# Shaping a nanobody against an ArnR1-like protein

The target is the ArnR1-like winged helix-turn-helix domain-containing protein from Coprobacillus cateniformis.

Target sequence: MKRRIEYSPNIILFQMIALLPENNFNLTLVAKLLQKERTNLYRLLTFLSTKDYDFYHIVDGKKLLTEEGIKLYTYAKVISHAYVQIQCIEKKSVPVTGTNR

Starting nanobody, numbered sequentially along the chain rather than by an antibody scheme: QVQLQESGGGLVQAGGSLRLSCAASGGIFSIDIMGWFRQAPGKEREFVAASSRIPAYTYYADSVRGRFTISRDNAKNTVYLEMNSLKPEDTAVYYCAAIGIRRYPGGVYEVEIFWGQGTQVTVSS

Computed backbone of the complex, before any changes:
Amino acid sequence: MKRRIEYSPNIILFQMIALLPENNFNLTLVAKLLQKERTNLYRLLTFLSTKDYDFYHIVDGKKLLTEEGIKLYTYAKVISHAYVQIQCIEKKSVPVTGTNR
Amino acid sequence: QVQLQESGGGLVQAGGSLRLSCAASGGIFSIDIMGWFRQAPGKEREFVAASSRIPAYTYYADSVRGRFTISRDNAKNTVYLEMNSLKPEDTAVYYCAAIGIRRYPGGVYEVEIFWGQGTQVTVSS
């Protein structure tokens, strides 16, 4: 039996990735938008920092997305949108649009 | 910086229609998502509708779905909000918003949200 679970934490990770650049990397604000604790999002951001690529670089005090970062941000938006659409199929009372916008 | 100019607000009777427009100008940013938020007196700003290019999709708050239609003219960097079957509850200042992406030398990107100054929509009984 496989004991690795990767799917539940992954959706919040992608939702965070989709929101951080648009919200000036304000982790507190993004946590509020996702109705999650800031510490949960901090752990996800730390996990992201373990990748073989960087999400962003700091240039003159600004957090700017790398080439990999802009792709990840773009795909994370697609994933987040698709997740909401799937939930709408299964639960007719769930809003179609993300509260993320 | 990207500048957003809303127009088309005004006073309308309940059941009536209005069309808002918002043009983005003056920036070195590539505009991705454009949309609308609104804020009624004493309430927090709330999402209304957005138009995304990638993925190509429109998003609506539940309170306006079926009554409002968002569209855009990519050549003009302009987004429109057709508001039909207006209710007094739709009374608010409507703000245009846009997500801009700027590429810097060295392969890094800035993502930023820009806001318009708002246009008043008042729906009378």

Every structure here is a computer model, and every effect on binding is predicted from those models rather than measured.

## CDR3 and its neighbouring loops

Is predicted binding to the target enhanced by the binder change Y109P? No, it is greatly diminished. In the starting design, Y109 of CDR3 makes a backbone hydrogen bond with target L65, lies against L65, T66, E67 and I70, and also hydrogen bonds to E67. The mutant cannot be placed on the target with confidence. Proline lacks both the aromatic ring and a backbone NH, so it probably spoils the packing and the backbone pairing together. The starting design remains the reference, the best design so far, on which each new mutant is built.

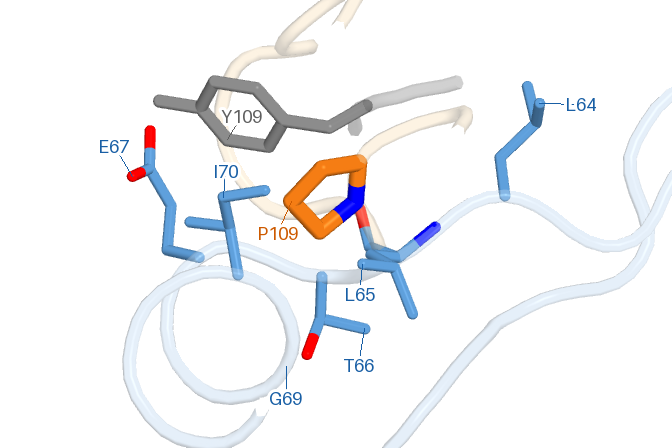
Y109P laid onto the earlier design's pose near target L65, T66, E67 and I70, with the old side chain gray, the new one orange and target residues blue. Dashes in these pictures mark polar contacts in a single prediction; the text follows the consensus of the predictions, so the two can differ.

Do Y59K, I101L and Y104S together make the modelled association less stable? Yes, it becomes less stable. In the reference, Y59 of CDR2 rests on target H81 and hydrogen bonds to it, while I101 and Y104 of CDR3 meet target I70 and L64, respectively. The mutant sits differently: K59 forms a salt bridge with target D54, touches T50 and bonds to the backbone of S49, K51 and Y53. Neither binder L101 nor S104 keeps a lasting contact. The new polar bonds seem a poor exchange for the original contacts, though no single change can be blamed.

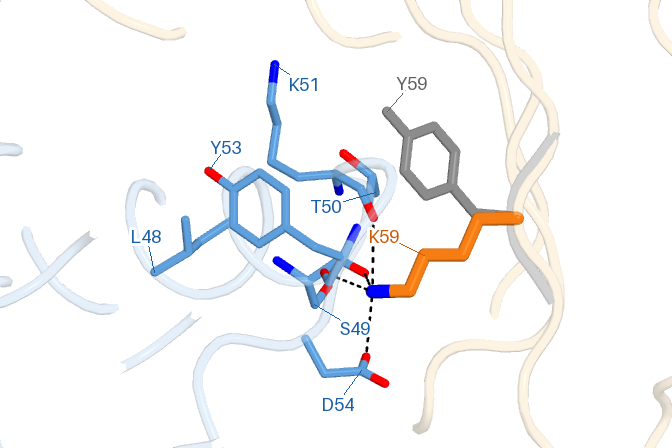
Y59K, with the old binder laid onto the new pose, beside target S49, T50, K51, Y53 and D54.

Is the predicted effect of I54T with I101W on affinity enhancing, neutral or detrimental? Strongly detrimental. In the reference, I54 of CDR2 has no consistent partner, whereas I101 of CDR3 leans on target I70. No reliable arrangement emerges for the mutant. Tryptophan may be too bulky for the space beside I70, but an effect of I54T on the shape of CDR2 cannot be excluded.

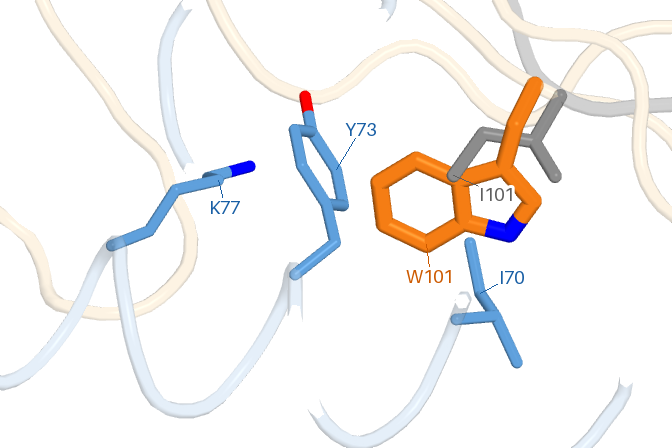
I101W beside target I70, Y73 and K77.

## CDR1 near target Y73 and K77

What does D32H do to predicted affinity for the target? It raises it. D32 of CDR1 forms a salt bridge with target K77, while the histidine only grazes target Y73. The binder shifts, bringing its I33 against K77 and breaking the backbone hydrogen bond between its G107 and target E67. The histidine's own contacts do not explain the gain, which may come from the new seating. A salt bridge, then, is not always worth preserving. D32H joins the reference.

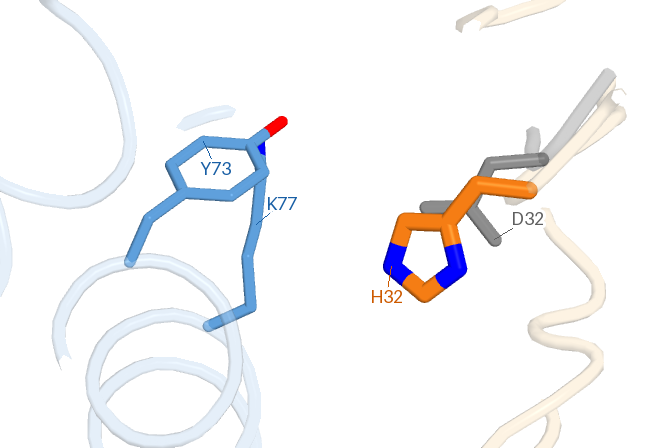
D32H beside target Y73 and K77.

## CDR3 along the target's strands

What is the predicted binding consequence of Y109W? Sharply reduced binding. Binder Y109 still pairs with the backbone of target L65 and fits against T66, E67 and I70, but with tryptophan the model finds no trustworthy placement. Being aromatic is evidently not enough here, and the larger double ring probably does not fit where tyrosine does.

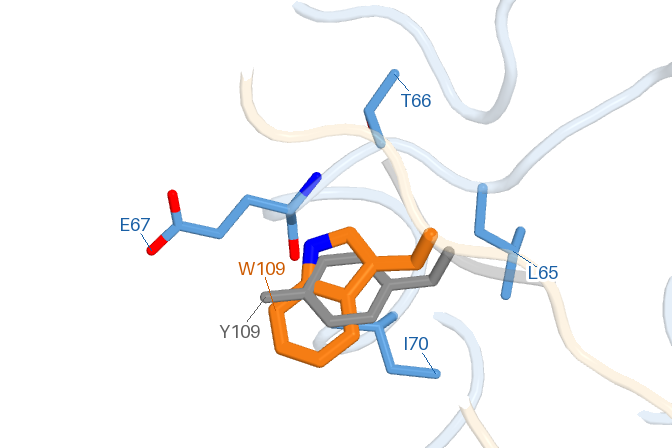
Y109W beside target L65, T66, E67 and I70.

Do G107R and V108Y together reduce the binder's computed affinity? No, affinity seems to increase. In CDR3, G107 only brushes the target, whereas R107 lies against target E67 and forms a salt bridge with it. V108 reaches only target L64, but Y108 spreads over H57, V59, L64 and T66 and hydrogen bonds to H57. A broad ring with a polar tip plausibly suits this partly nonpolar surface.

The binder also shifts, and its framework residues E44 and D62 gain salt bridges to target K32 and K91. In exchange, binder R102 comes close to the like charge of target K62, and binder Y109 loses its packing against L65 and T66 and its bond to E67. Both changes enter the reference, with their separate contributions unresolved.

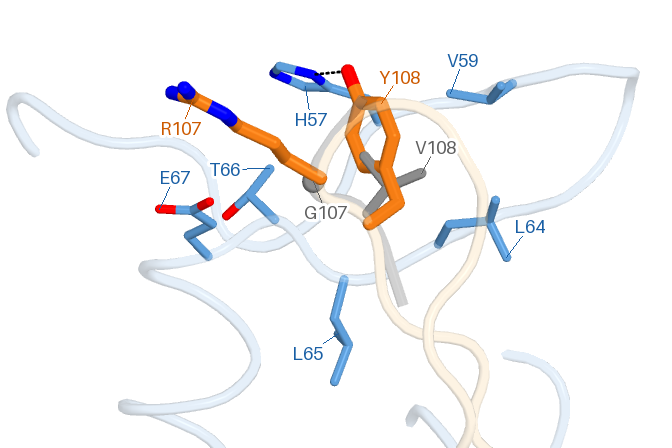
V108Y and G107R beside target H57, V59, L64, T66 and E67.

Is modelled binding enhanced by combining R102Y, Y108W and Y109F in CDR3? No, it is severely diminished. Replacing R102 removes a positive charge near target K62, which looks helpful on paper. However, W108 enlarges the ring that covers target H57 and V59, and F109 removes the hydroxyl from the ring beside target E67 and I70. The mutant has no dependable bound structure, so contacts cannot show which change does the harm.

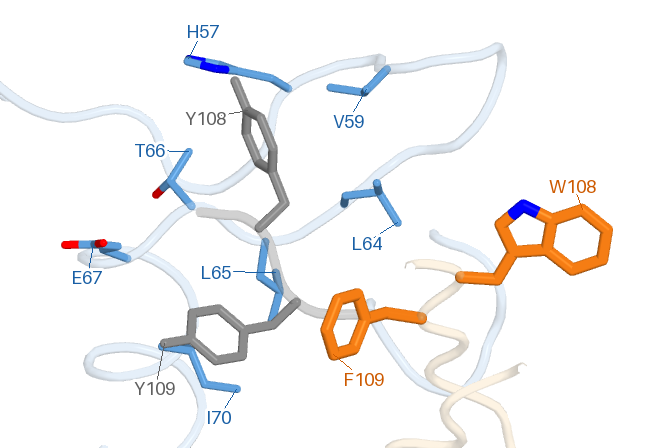
Y108W and Y109F laid onto the earlier design's pose, beside target H57, V59, L64, E67 and I70.

## CDR3 near target P21 and E22

Does V111Y make the predicted association less stable? Yes, far less stable. V111 of CDR3 nestles among target P21, E22, L65 and Y73, and the tyrosine mutant fails to settle convincingly on the target. The likely reason is size: a hollow that suits a small, branched hydrophobic side chain may have no room for a ring.

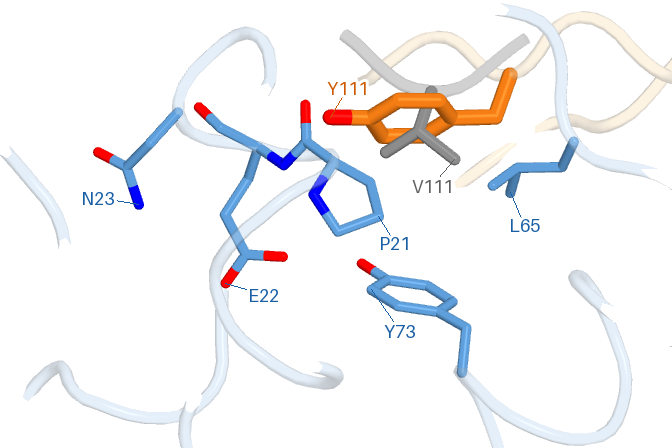
V111Y among target P21, E22, N23, L65 and Y73.

## Around target H57 and H81

Is the computed effect of Y59H with Y108F enhancing, neutral or detrimental? Roughly neutral. In CDR2, H59 keeps the tyrosine's packing against target H81, hydrogen bonds to it and also reaches V84. In CDR3, F108 loses the hydrogen bond to target H57 but still covers H57, V59, L64 and T66. Binder Y104 loses a contact with target K62. The hydroxyl at 108 appears dispensable, unless a gain at 59 masks its loss. The reference keeps both tyrosines.

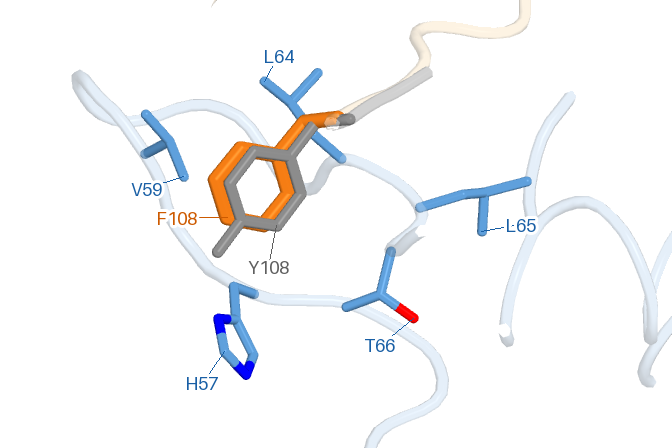
Y108F beside target H57, V59, L64 and T66.

What does Y108T alone do to expected affinity? It lowers it. Threonine touches only target L64, giving up H57, V59 and T66. Binder Y109 recovers its earlier contacts and R102 moves away from target K62, but binder E44 loses its salt bridge to target K32, and I99 leaves target E22. This single change shows that the model prefers tyrosine to threonine in this version of the loop, perhaps for its wider reach, perhaps for how it seats the rest of the binder.

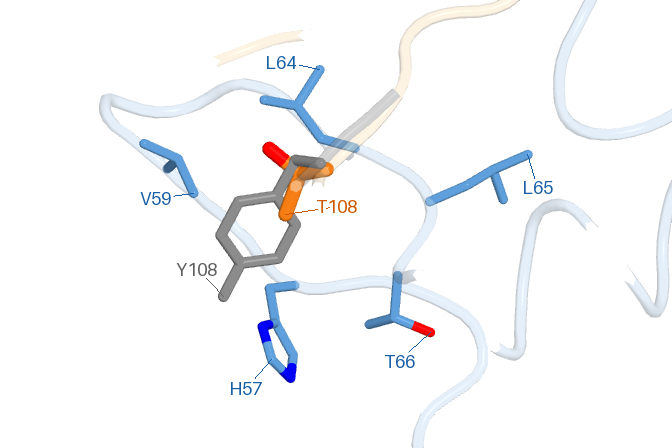
Y108T beside target H57, V59, L64 and T66.

## CDR1, CDR2 and the end of CDR3

What is the modelled binding consequence of I33T, R53L and I113N together? Enhanced binding. At the end of CDR3, I113 simply rests against target E22, whereas N113 hydrogen bonds to its backbone, a job well suited to an amide. In CDR1, T33 gives up the isoleucine's contact with target K77. Position 53 of CDR2 has no regular partner before or after.

As the binder shifts, its H32 bonds to target Y73, and both H32 and I54 settle against target K77. The framework salt bridges to target K32 and K91 disappear, as does the contact between binder Y104 and target K62. The gain may owe as much to this rearrangement as to the asparagine. All three changes are carried forward.

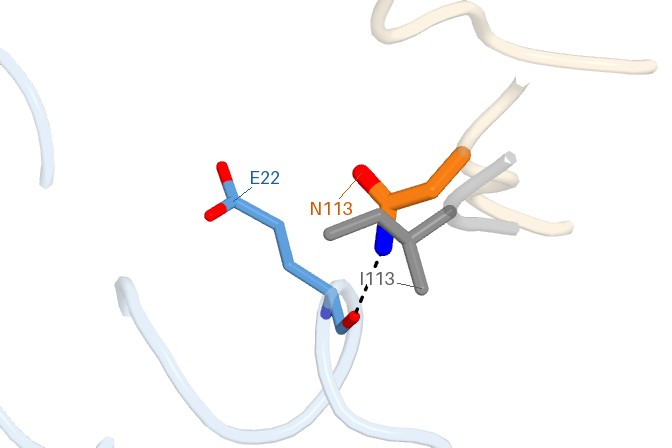
I113N beside target E22.

## CDR3 around target E67

Do R107E, Y108I and V111M together reduce predicted affinity? Yes, it seems to decrease steeply. Binder E107 gains a backbone hydrogen bond with target E67, but replaces the salt bridge with neighbouring negative charges. I108 reaches only target L64, and M111 keeps target P21 and Y73 while trading E22 for L65. The binder moves, its H32 and I54 lose their hold on the target's Y73 and K77 patch, and its P55 meets K77 instead. Repulsion, lost packing and the longer side chain at 111 could all contribute.

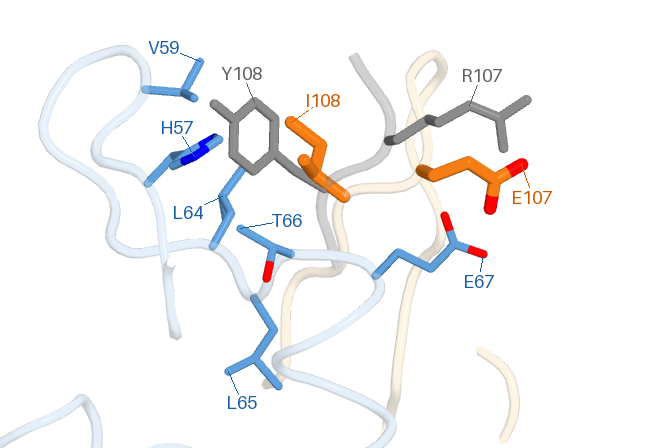
Y108I and R107E beside target H57, V59, L64, T66 and E67.

Is computed binding enhanced by R107D with Y108G? No, it is essentially unaltered. G108 only skims target L64 and L65, and binder E110 no longer lies against L64. With the binder shifted, D107 leaves target E67 for a backbone hydrogen bond to H57 and a contact with V59. Glycine's flexibility may let its neighbour take over part of the surface that the tyrosine covered. A ring at 108 is therefore not the only workable solution, although the reference stays as it is.

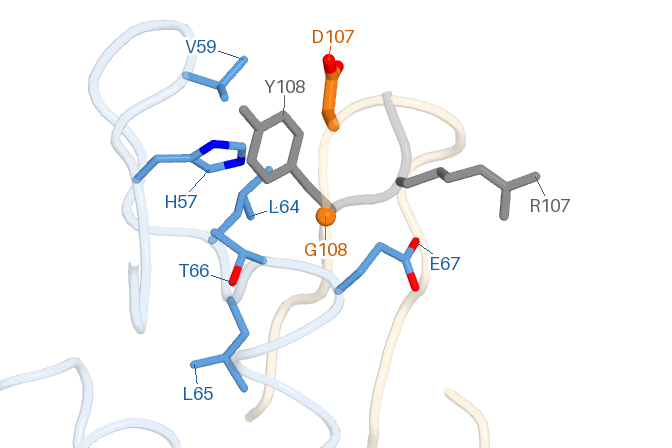
Y108G and R107D beside target H57, V59, L64, L65 and E67.

Do Y59F and Y109K make the modelled association less stable? Yes, much less stable. In CDR2, F59 touches target V78 and H81 but cannot make the tyrosine's hydrogen bond to H81. K109 keeps the backbone bond with target L65 and the contact with I70, yet loses T66 and E67. Binder H32 and P55 slide onto target T74, and the contacts of H32 and I54 with the Y73 and K77 patch break. Backbone pairing at 109 seems insufficient without the tyrosine ring, though Y59F may share the blame.

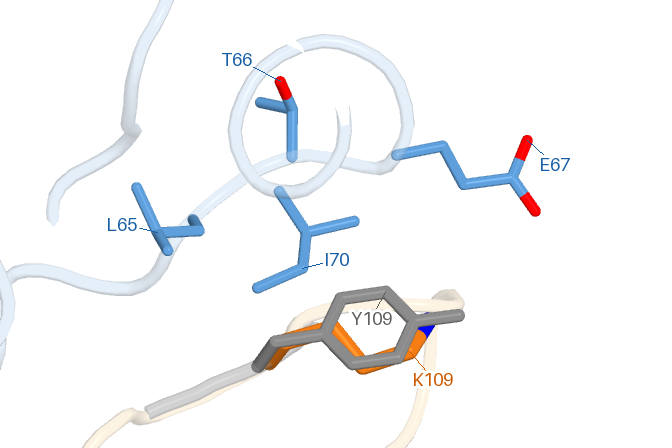
Y109K beside target L65, T66, E67 and I70.

Is the predicted effect of R107G with E112K enhancing, neutral or detrimental? Enhancing. Returning to glycine at 107 exchanges the salt bridge with target E67 for a hydrogen bond between the two backbones. Position 112, also in CDR3, makes no persistent contact as either glutamate or lysine. Glycine may let the loop lie more comfortably, or the charge reversal may act indirectly, and this mutant cannot separate the two. Both changes join the reference.

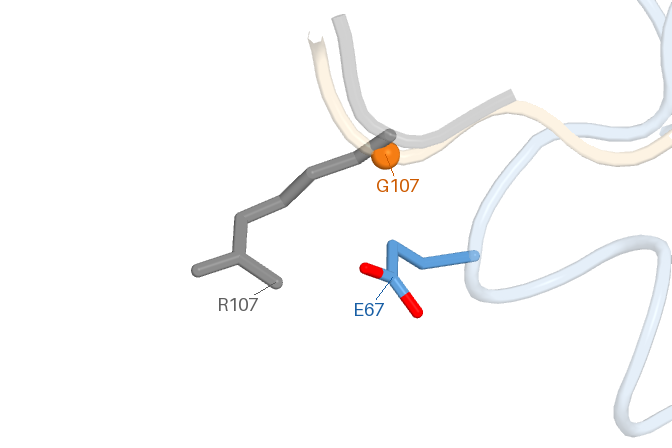
R107G beside target E67.

What do I54V and G107L do to expected affinity? They lower it. In CDR2, I54 presses against target K77, while the shorter valine makes only glancing contact with T74, K77 and V78. L107 keeps the backbone bond with target E67 and adds packing there, but binder Y109 loses its hydrogen bond to E67. Either the looser contact at K77 or crowding near E67 could account for the drop, and neither change is kept.

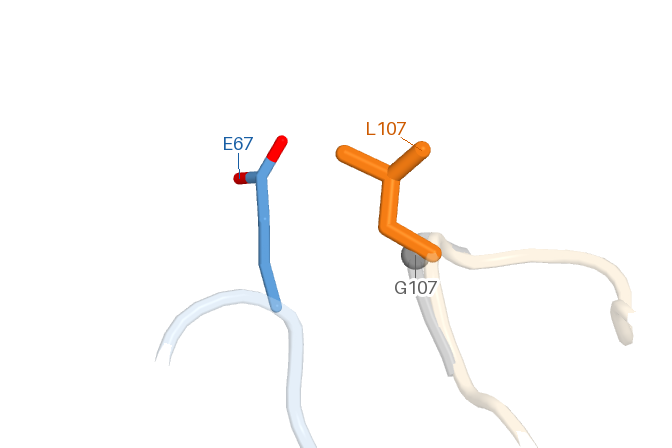
G107L beside target E67.

## The whole interface

The best design overall is the reference reached with R107G and E112K. It differs from the start by D32H, I33T, R53L, V108Y, E112K and I113N, with position 107 back at glycine. It is predicted to bind far better than the starting nanobody, and its interface is modelled with confidence.

Final sequence: QVQLQESGGGLVQAGGSLRLSCAASGGIFSIHTMGWFRQAPGKEREFVAASSLIPAYTYYADSVRGRFTISRDNAKNTVYLEMNSLKPEDTAVYYCAAIGIRRYPGGYYEVKNFWGQGTQVTVSS

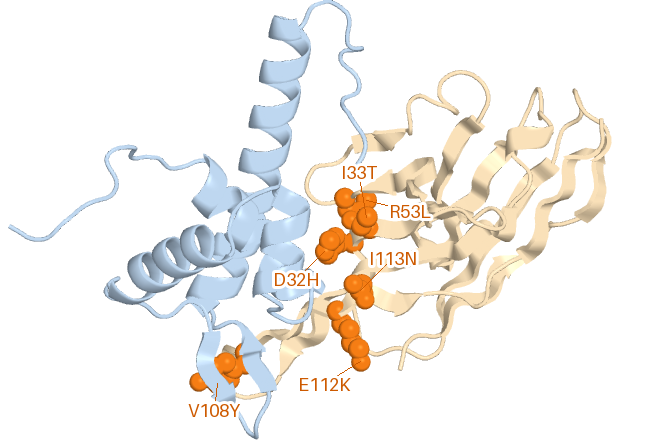
The final complex, with the target pale blue, the binder pale orange and the side chains that differ from the start as orange spheres.

The predictions favor a binder whose CDR3 pairs with the target's backbone, through Y109 at target L65 and G107 at target E67. They favor tyrosine at 109 and a compact valine at 111, since every mutant that alters either fares far worse. At 108, tyrosine, or probably phenylalanine, covers target H57, V59, L64 and T66, although glycine is tolerated alongside D107. Around this core, binder I99, I101 and Y104 supply packing against target E22, I70 and L64, respectively, and the acidic E110 pairs with target K62.

On the target's helical surface, the favored design places binder H32 against Y73 and K77, a hydrophobic I54 against K77, and a ring capable of hydrogen bonding at 59 against H81. Binder P55 and Y57 extend that contact across target V78, H81 and Q85, while the amide of binder N113 suits the backbone of target E22.

The predictions argue against proline or tryptophan at 109, tyrosine at 111 and a lone swap to threonine at 108. Less directly, because these changes come in combinations, they also discourage tryptophan at 101, a negative charge held next to target E67, and changes that pull binder H32 and I54 away from target K77.